The target is a putative intracellular protease/amidase from Luteibacter, and the sequence used here may be just one domain of it.

Target sequence: MSTEWERGTVMRDAVYFLIFDGFADWQTALALYEIRRPCDWRVRVIAQTMTPVQSASGLRVTPDETLDALEPAHAALIVLPGGHAWERGRLDYAAHAAQRVHDAGGTVAASGSAMLATSHLAGGSRYVCAPEHGGLEFARGVIAALDLYEPGDRESWYRLFKHGHPATA

The site centers on a short target helix carrying M115, L116, A117 and S119, followed by a glycine-rich loop around G123 and a strand running through C129. Charged target residues, including D92 and R140, line its edges. The binder is a 68-residue minibinder that lays two helices across this surface.

Starting design: SEREELIEEVMREFGREAARLFREARELAERGGDESEERRRELLAQAMAYFAAIVELQEALREEERRD

A model of the two together, with the target as the first chain:
């Protein structure tokens, strides 16, 4: 079945990736790689300002756009990495942006402490979550949400990354 | 299925409780002080316990959907 672009008047081709000082880059890196690999999605690194931020692992990252440029109706997905800023309540602007994406029909994917601001979405549709040490499971959830790979191939993908080899029999 | 719906409802309940705990923790952060900070950390730890449960239920739901 074709994706969302065939079912609506608005093409949902954007994937937004939130960054901020201290964002837990390792939690979301595999998911982002898998999103970019087929080149089907317009991936936008988004932040509160255009000022470069430093990730938790020490990478200096420059955003593509500010949150002012967010187009919720075009967003298939917004990716919220964890980080201590969630625990400090400093990311209300990002939580509001994620809610706008969800209300418009997109998926919210929250890793680690980003779940603090999005847990009200749990048990509902279009919400992907994983704990801070669950980067593989986070990527599996994103793969399913964006309909990447054929469903049977997703299990092989997961086993390869989990165990270092495809399942045998 | 009824089992899938039950799992989803428990996840929603746990998510609402986690959100409530986070909101309370944020209110304590605004007050400040050592006692408030200790209580805030306790509330966040409880919210994280609900996250662990939600993640386990998500896996159970994924497994239930595979059986369909």
């Amino acid at each position: 079945m074709s994706t969302e672009w065939e079912r609506g008047t608005v093409m949902r081709d954007a994937v937004y990736f939130l960054i901020f000082d201290g964002f837990a880059d390792w939690q979301t890196a595999l998911a982002l790689y898998e999103i970019r690999r087929p080149c089907d999605w317009r991936v936008r690194v988004i932040a509160q300002t255009m000022t470069p931020v430093q990730s938790a692992s020490g990478l200096r990252v420059t955003p593509d756009e500010t949150l002012d440029a967010l187009e919720p109706a075009h967003a298939a997905l917004i990716v919220l990495p964890g980080g201590h800023a969630w625990e400090r309540g400093r990311l209300d602007y990002a939580a509001h942006a994620a809610q706008r994406v969800h209300d418009a029909g997109g998926t919210v994917a929250a890793s680690g402490s980003a779940m603090l601001a999005t847990s009200h979405l749990a048990g509902g549709s279009r919400y992907v979550c994983a704990p801070e040490h669950g980067g593989l499971e986070f990527a599996r959830g994103v793969i399913a949400a964006l309909d990447l790979y054929e469903p049977g191939d997703r299990e092989s993908w997961y086993r390869l990354f989990k165990h270092g080899h495809p399942a045998t029999a | 299925s009824e089992r899938e719906e039950l799992i989803e409802e428990v996840m929603r309940e746990f998510g609402r409780e986690a959100a409530r705990l986070f909101r309370e923790a944020r209110e304590l952060a605004e007050r400040g002080g050592d006692e408030s900070e200790e209580r805030r950390r306790e509330l966040l730890a409880q919210a994280m316990a609900y996250f662990a449960a939600i993640v386990e239920l998500q896996e159970a739901l994924r497994e239930e959907e595979r059986r369909d």

All structures here are models, and every effect on binding comes from calculation rather than experiment. Each round mutates the binder and compares it with the incumbent, the best design so far, which stays in place unless beaten.

Round 1 tries Q58F, which is predicted to be deleterious. On the binder's second helix, Q58 hydrogen bonds to the backbone of target C129. Phenylalanine packs against target V128 and C129 instead, and the salt bridge from binder E59 to target R140 disappears. In this setting, the added packing apparently does not repay the lost polar contacts.

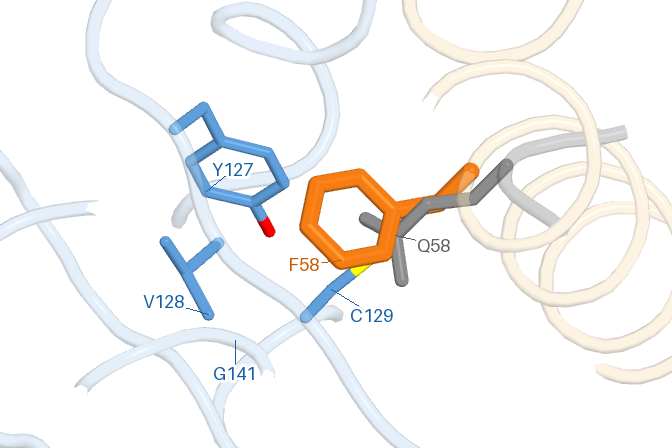
Q58F beside target V128 and C129, with the old side chain in gray, the new one in orange and target residues in blue. In every panel, a dashed line is a polar contact in that particular model; the text counts only contacts that most of the models share.

Round 2 combines A18R, A19S and E37H, and the prediction is strongly deleterious. The two first-helix alanines sit by target S119, with A19 hydrogen bonding to it through the backbone, while E37 has no stable target contact. The variant cannot be placed reliably, so crowding near target S119 is only a guess.

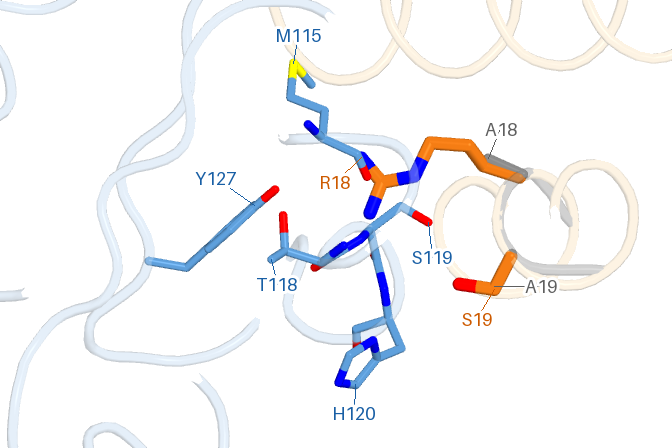
A18R and A19S near target S119 and H120, with the variant laid onto the earlier pose.

R62L, in round 3, is predicted to be neutral and is not kept. Binder R62 lies against target R140, positive beside positive, whereas leucine hardly reaches it. Relief of repulsion may be offset by lost packing, including that of binder F51 on target S119.

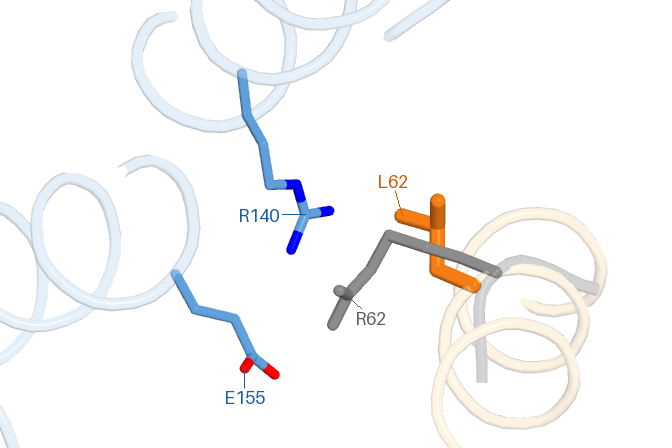
R62L near target R140 and E155.

Round 4 brings F22I, R26H and L44I, together predicted to be deleterious. On the first helix, isoleucine at 22 keeps the contact with target L116 but loses A117, and histidine at 26 still touches target G89 but forms no salt bridge to D92. New packing of binder I44 on target E87, and of binder M48 on target L116, does not seem to compensate.

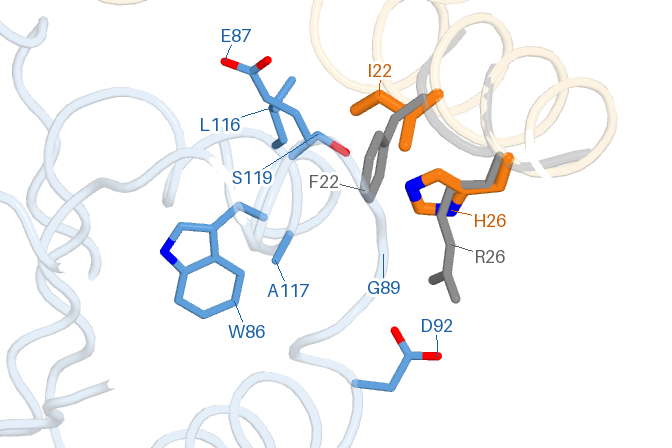
F22I and R26H around target G89, D92, L116 and A117.

For round 5's R12L, R26E and R62S, the computed effect is strongly deleterious. No dependable pose emerges, but the chemistry suggests reasons. Leucine cannot reproduce R12's hydrogen bond to the backbone of target G123, and glutamate at 26 would face the similarly negative target D92.

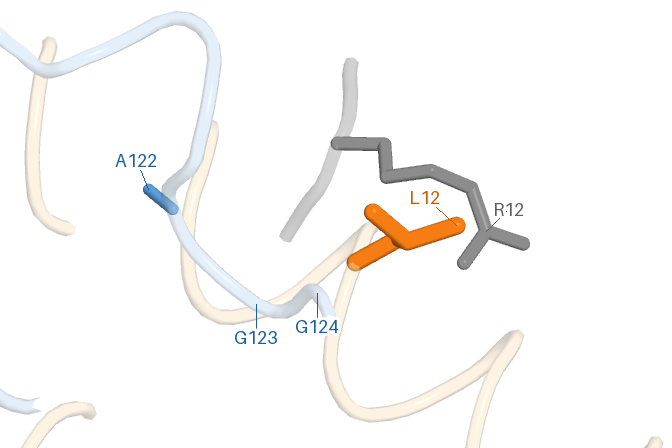
R12L by target A122, G123 and G124.

In round 6, R12E, V55I and E59D are predicted to be deleterious. Binder position 12 still touches target G123 but loses its hydrogen bond, and the shorter aspartate at 59 no longer holds target R140. Isoleucine at 55, on the second helix, adds target C129 to valine's contacts with A130 and P131, yet the set as a whole loses.

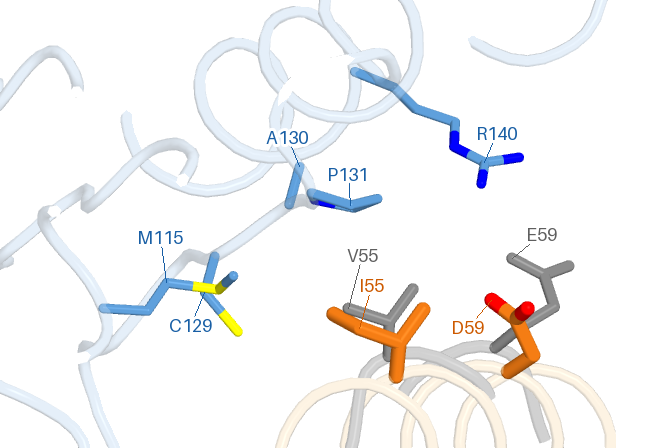
V55I and E59D near target C129, A130, P131 and R140.

Round 7 tests A19S, V55L and R62W, with a deleterious predicted result. Leucine also extends to target C129, and tryptophan rests on target R140. Serine at 19, however, only grazes target S119 and H120, and the backbone hydrogen bond is gone. The binder's first helix may need a very close fit here.

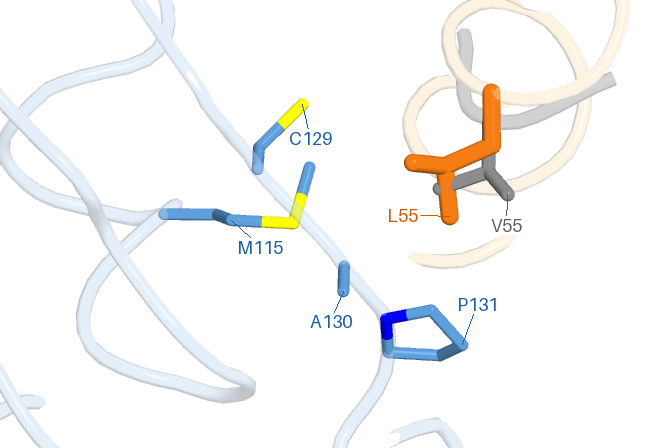
V55L against target M115, C129, A130 and P131.

G15A, F22T and E59D make up round 8 and are predicted to be strongly deleterious. Alanine at 15 touches target A122, but both binder backbone hydrogen bonds to target S119 vanish, as does the bond from binder R12 to target G123. Threonine at 22 loses target A117, while aspartate at 59 keeps the salt bridge this time. Possibly the added methyl at 15 props the helix away from the target, though the mutation is not tested alone.

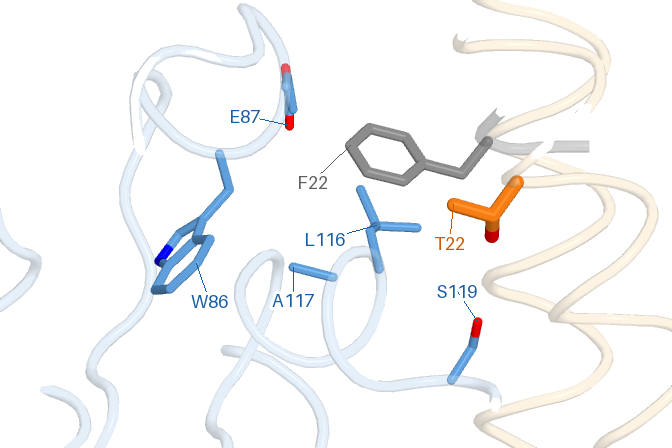
F22T near target L116, A117 and S119.

Round 9 makes F22M, L44E and R62Q, a combination predicted to be deleterious. The binder shifts, and methionine at 22 trades target A117 for S119. Glutamate at 44 only brushes target L116, and glutamine at 62 stays on target R140. Binder R12 and G15 lose their hydrogen bonds, while binder E59 ends up near target E137, a likely repulsion.

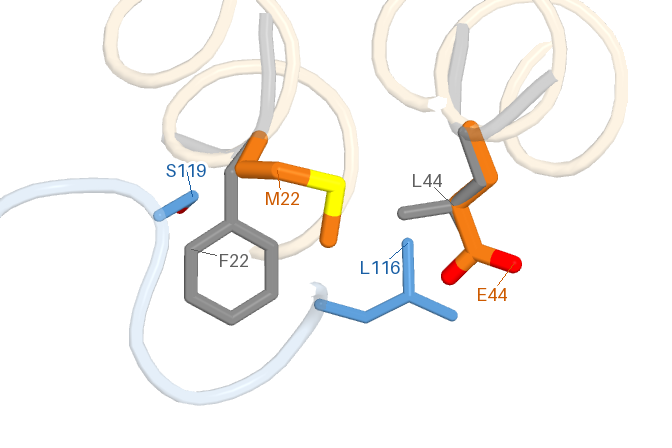
F22M and L44E near target L116 and S119, with the old binder laid onto the new pose.

Round 10 takes F22M alone, and it is predicted to be strongly deleterious. Methionine retains target L116 and gives up A117, which suggests that a flat, rigid ring covers this patch better than a flexible chain. The contacts do not explain why the penalty is larger than in round 9.

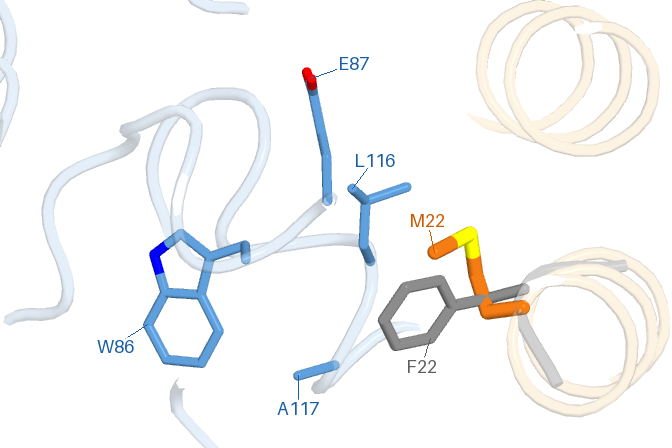
F22M beside target W86, L116 and A117.

E8Y, R26F and V55Y follow in round 11, and the model rates them strongly deleterious. The binding pose is too uncertain to read. Phenylalanine at 26 cannot form the salt bridge with target D92, and tyrosine may be too bulky for valine's place against target A130 and P131.

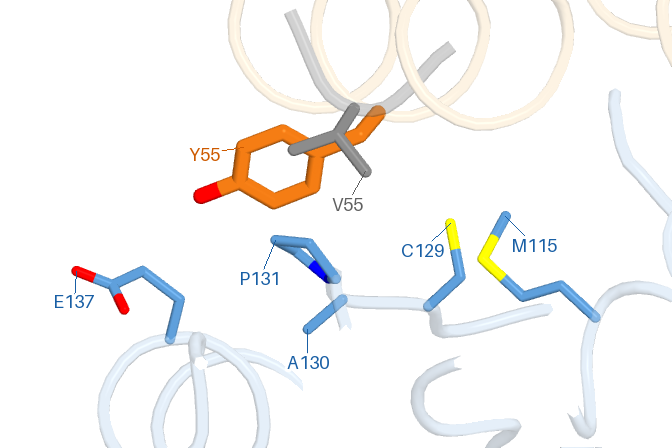
V55Y near target M115, A130, P131 and E137.

Round 12, with F22L, R26Q and E37R, is predicted to be strongly deleterious. There is no trustworthy pose to inspect. As in round 4, the binder gives up both the ring over target L116 and A117 and the positive charge facing target D92, a plausible cause.

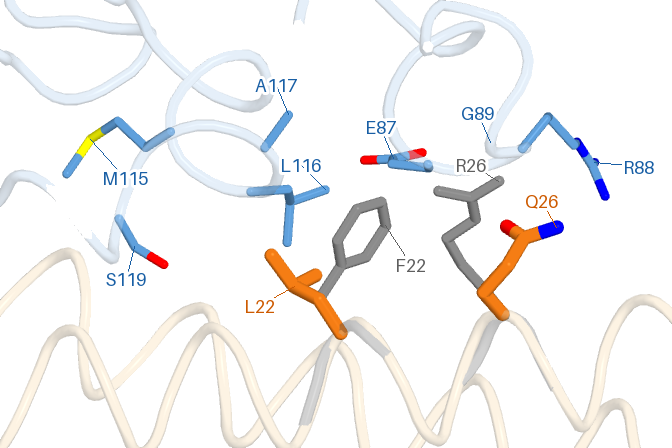
F22L and R26Q near target G89, L116 and A117, with the variant laid onto the earlier pose.

Round 13 introduces G15P, A18E and F22E, whose predicted effect is strongly deleterious. The binder finds no convincing placement. Proline would probably distort the first helix where it meets target S119, and glutamate at 22 would put a charge against the nonpolar target L116.

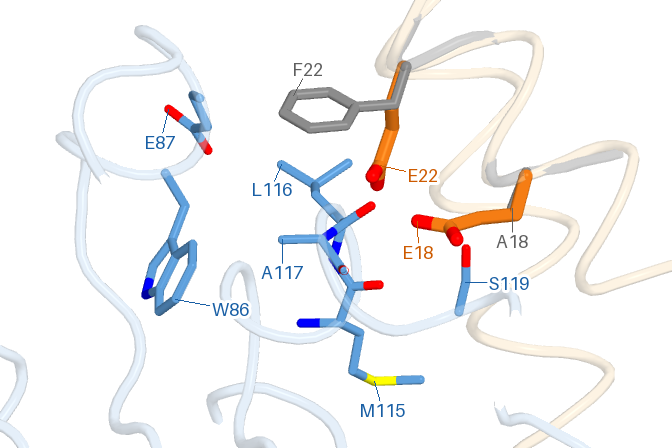
A18E and F22E near target L116, A117 and S119, with the variant laid onto the earlier pose.

In round 14, E8R is predicted to be beneficial, and the variant becomes the incumbent. Near the start of the first helix, glutamate makes only glancing contact with target G123. Arginine packs against it and hydrogen bonds to its backbone. A glycine-rich loop leaves backbone carbonyls accessible, which likely suits a long hydrogen-bond donor better than an acid.

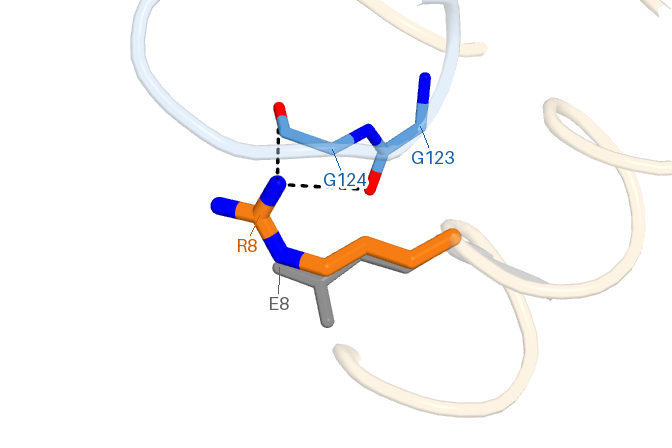
E8R beside target G123 and G124.

Round 15 adds F22Y, F51I and E59Q; the set is predicted to be beneficial and is carried forward. In the incumbent, F22 packs only on target L116. Tyrosine covers target W86, L116 and A117 and hydrogen bonds to the W86 backbone, presumably through its hydroxyl. On the second helix, isoleucine at 51 preserves packing on target M115 and L116.

Glutamine at 59 gives up the salt bridge to target R140, but binder R62 gains one with target E137, and binder R40 bonds to the backbone of target E87. The tyrosine is an appealing explanation, although credit cannot be divided among the three mutations.

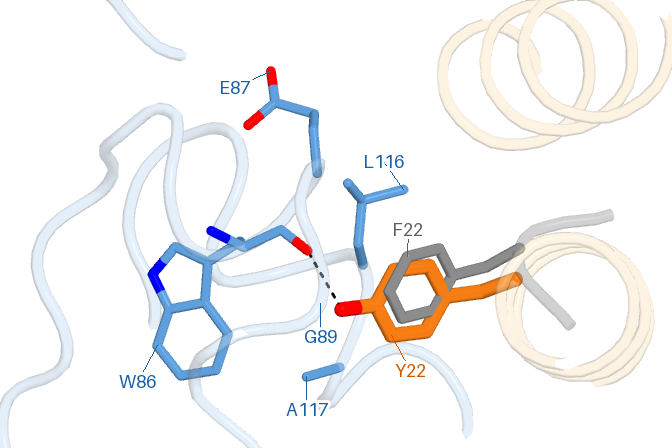
F22Y among target W86, L116 and A117.

Round 16 applies R26K, V55A and Q58F, which are predicted to be beneficial and yield a new incumbent. Lysine loses arginine's hydrogen bond to the backbone of target G89 but keeps the salt bridge with D92. Alanine at 55 touches target A130 as well as M115 and P131, perhaps because a smaller side chain lets the helix settle closer. Binder R8 also picks up a bond to the backbone of target G124, while binder R62 loses its salt bridge.

Phenylalanine at 58 packs on target V128 and C129, as in round 1. This time the glutamine it replaces is scarcely touching C129, and the salt bridge from binder position 59 is already gone, so there may be less to lose.

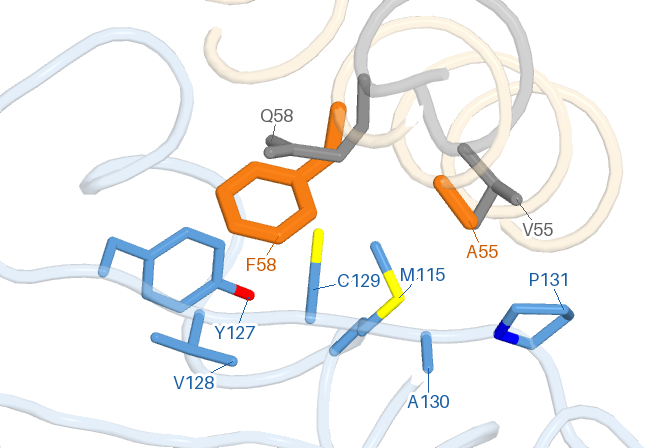
V55A and Q58F against target M115, V128, C129, A130 and P131.

That design is the best overall, carrying E8R, F22Y, R26K, F51I, V55A, Q58F and E59Q. Its modelled interface is confident, and it is predicted to be a large improvement on the start.

Final design: SEREELIREVMREFGREAARLYREAKELAERGGDESEERRRELLAQAMAYIAAIAELFQALREEERRD

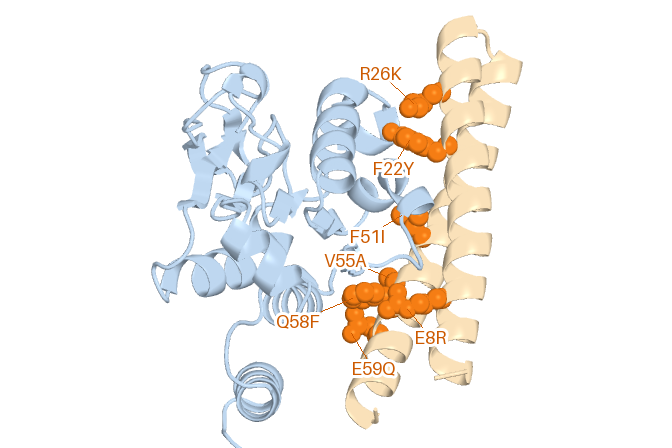
The final complex, with the target in pale blue, the binder in pale orange and side chains that differ from the start as orange spheres.

On the binder's first helix, the predictions favor arginines at 8 and 12 to hydrogen bond with the target's G123 loop, and glycine at 15 and alanine at 19 for close backbone contact with target S119. They also favor an aromatic ring at 22 over target L116 and A117, with tyrosine reaching W86, and a positive residue at 26 facing target D92.

On the second helix, they favor nonpolar side chains at 44, 48, 51 and 54 around target M115 and L116, and a small one at 55 against target A130 and P131. Phenylalanine at 58 suits the target strand only in some backgrounds, and position 62 appears to tolerate change.

The designs predicted to fare poorly enlarge binder position 15, 19 or 55, or remove the positive charge at 12 or 26, though these changes are only seen in combinations. The clearest thing to avoid is losing the ring at 22.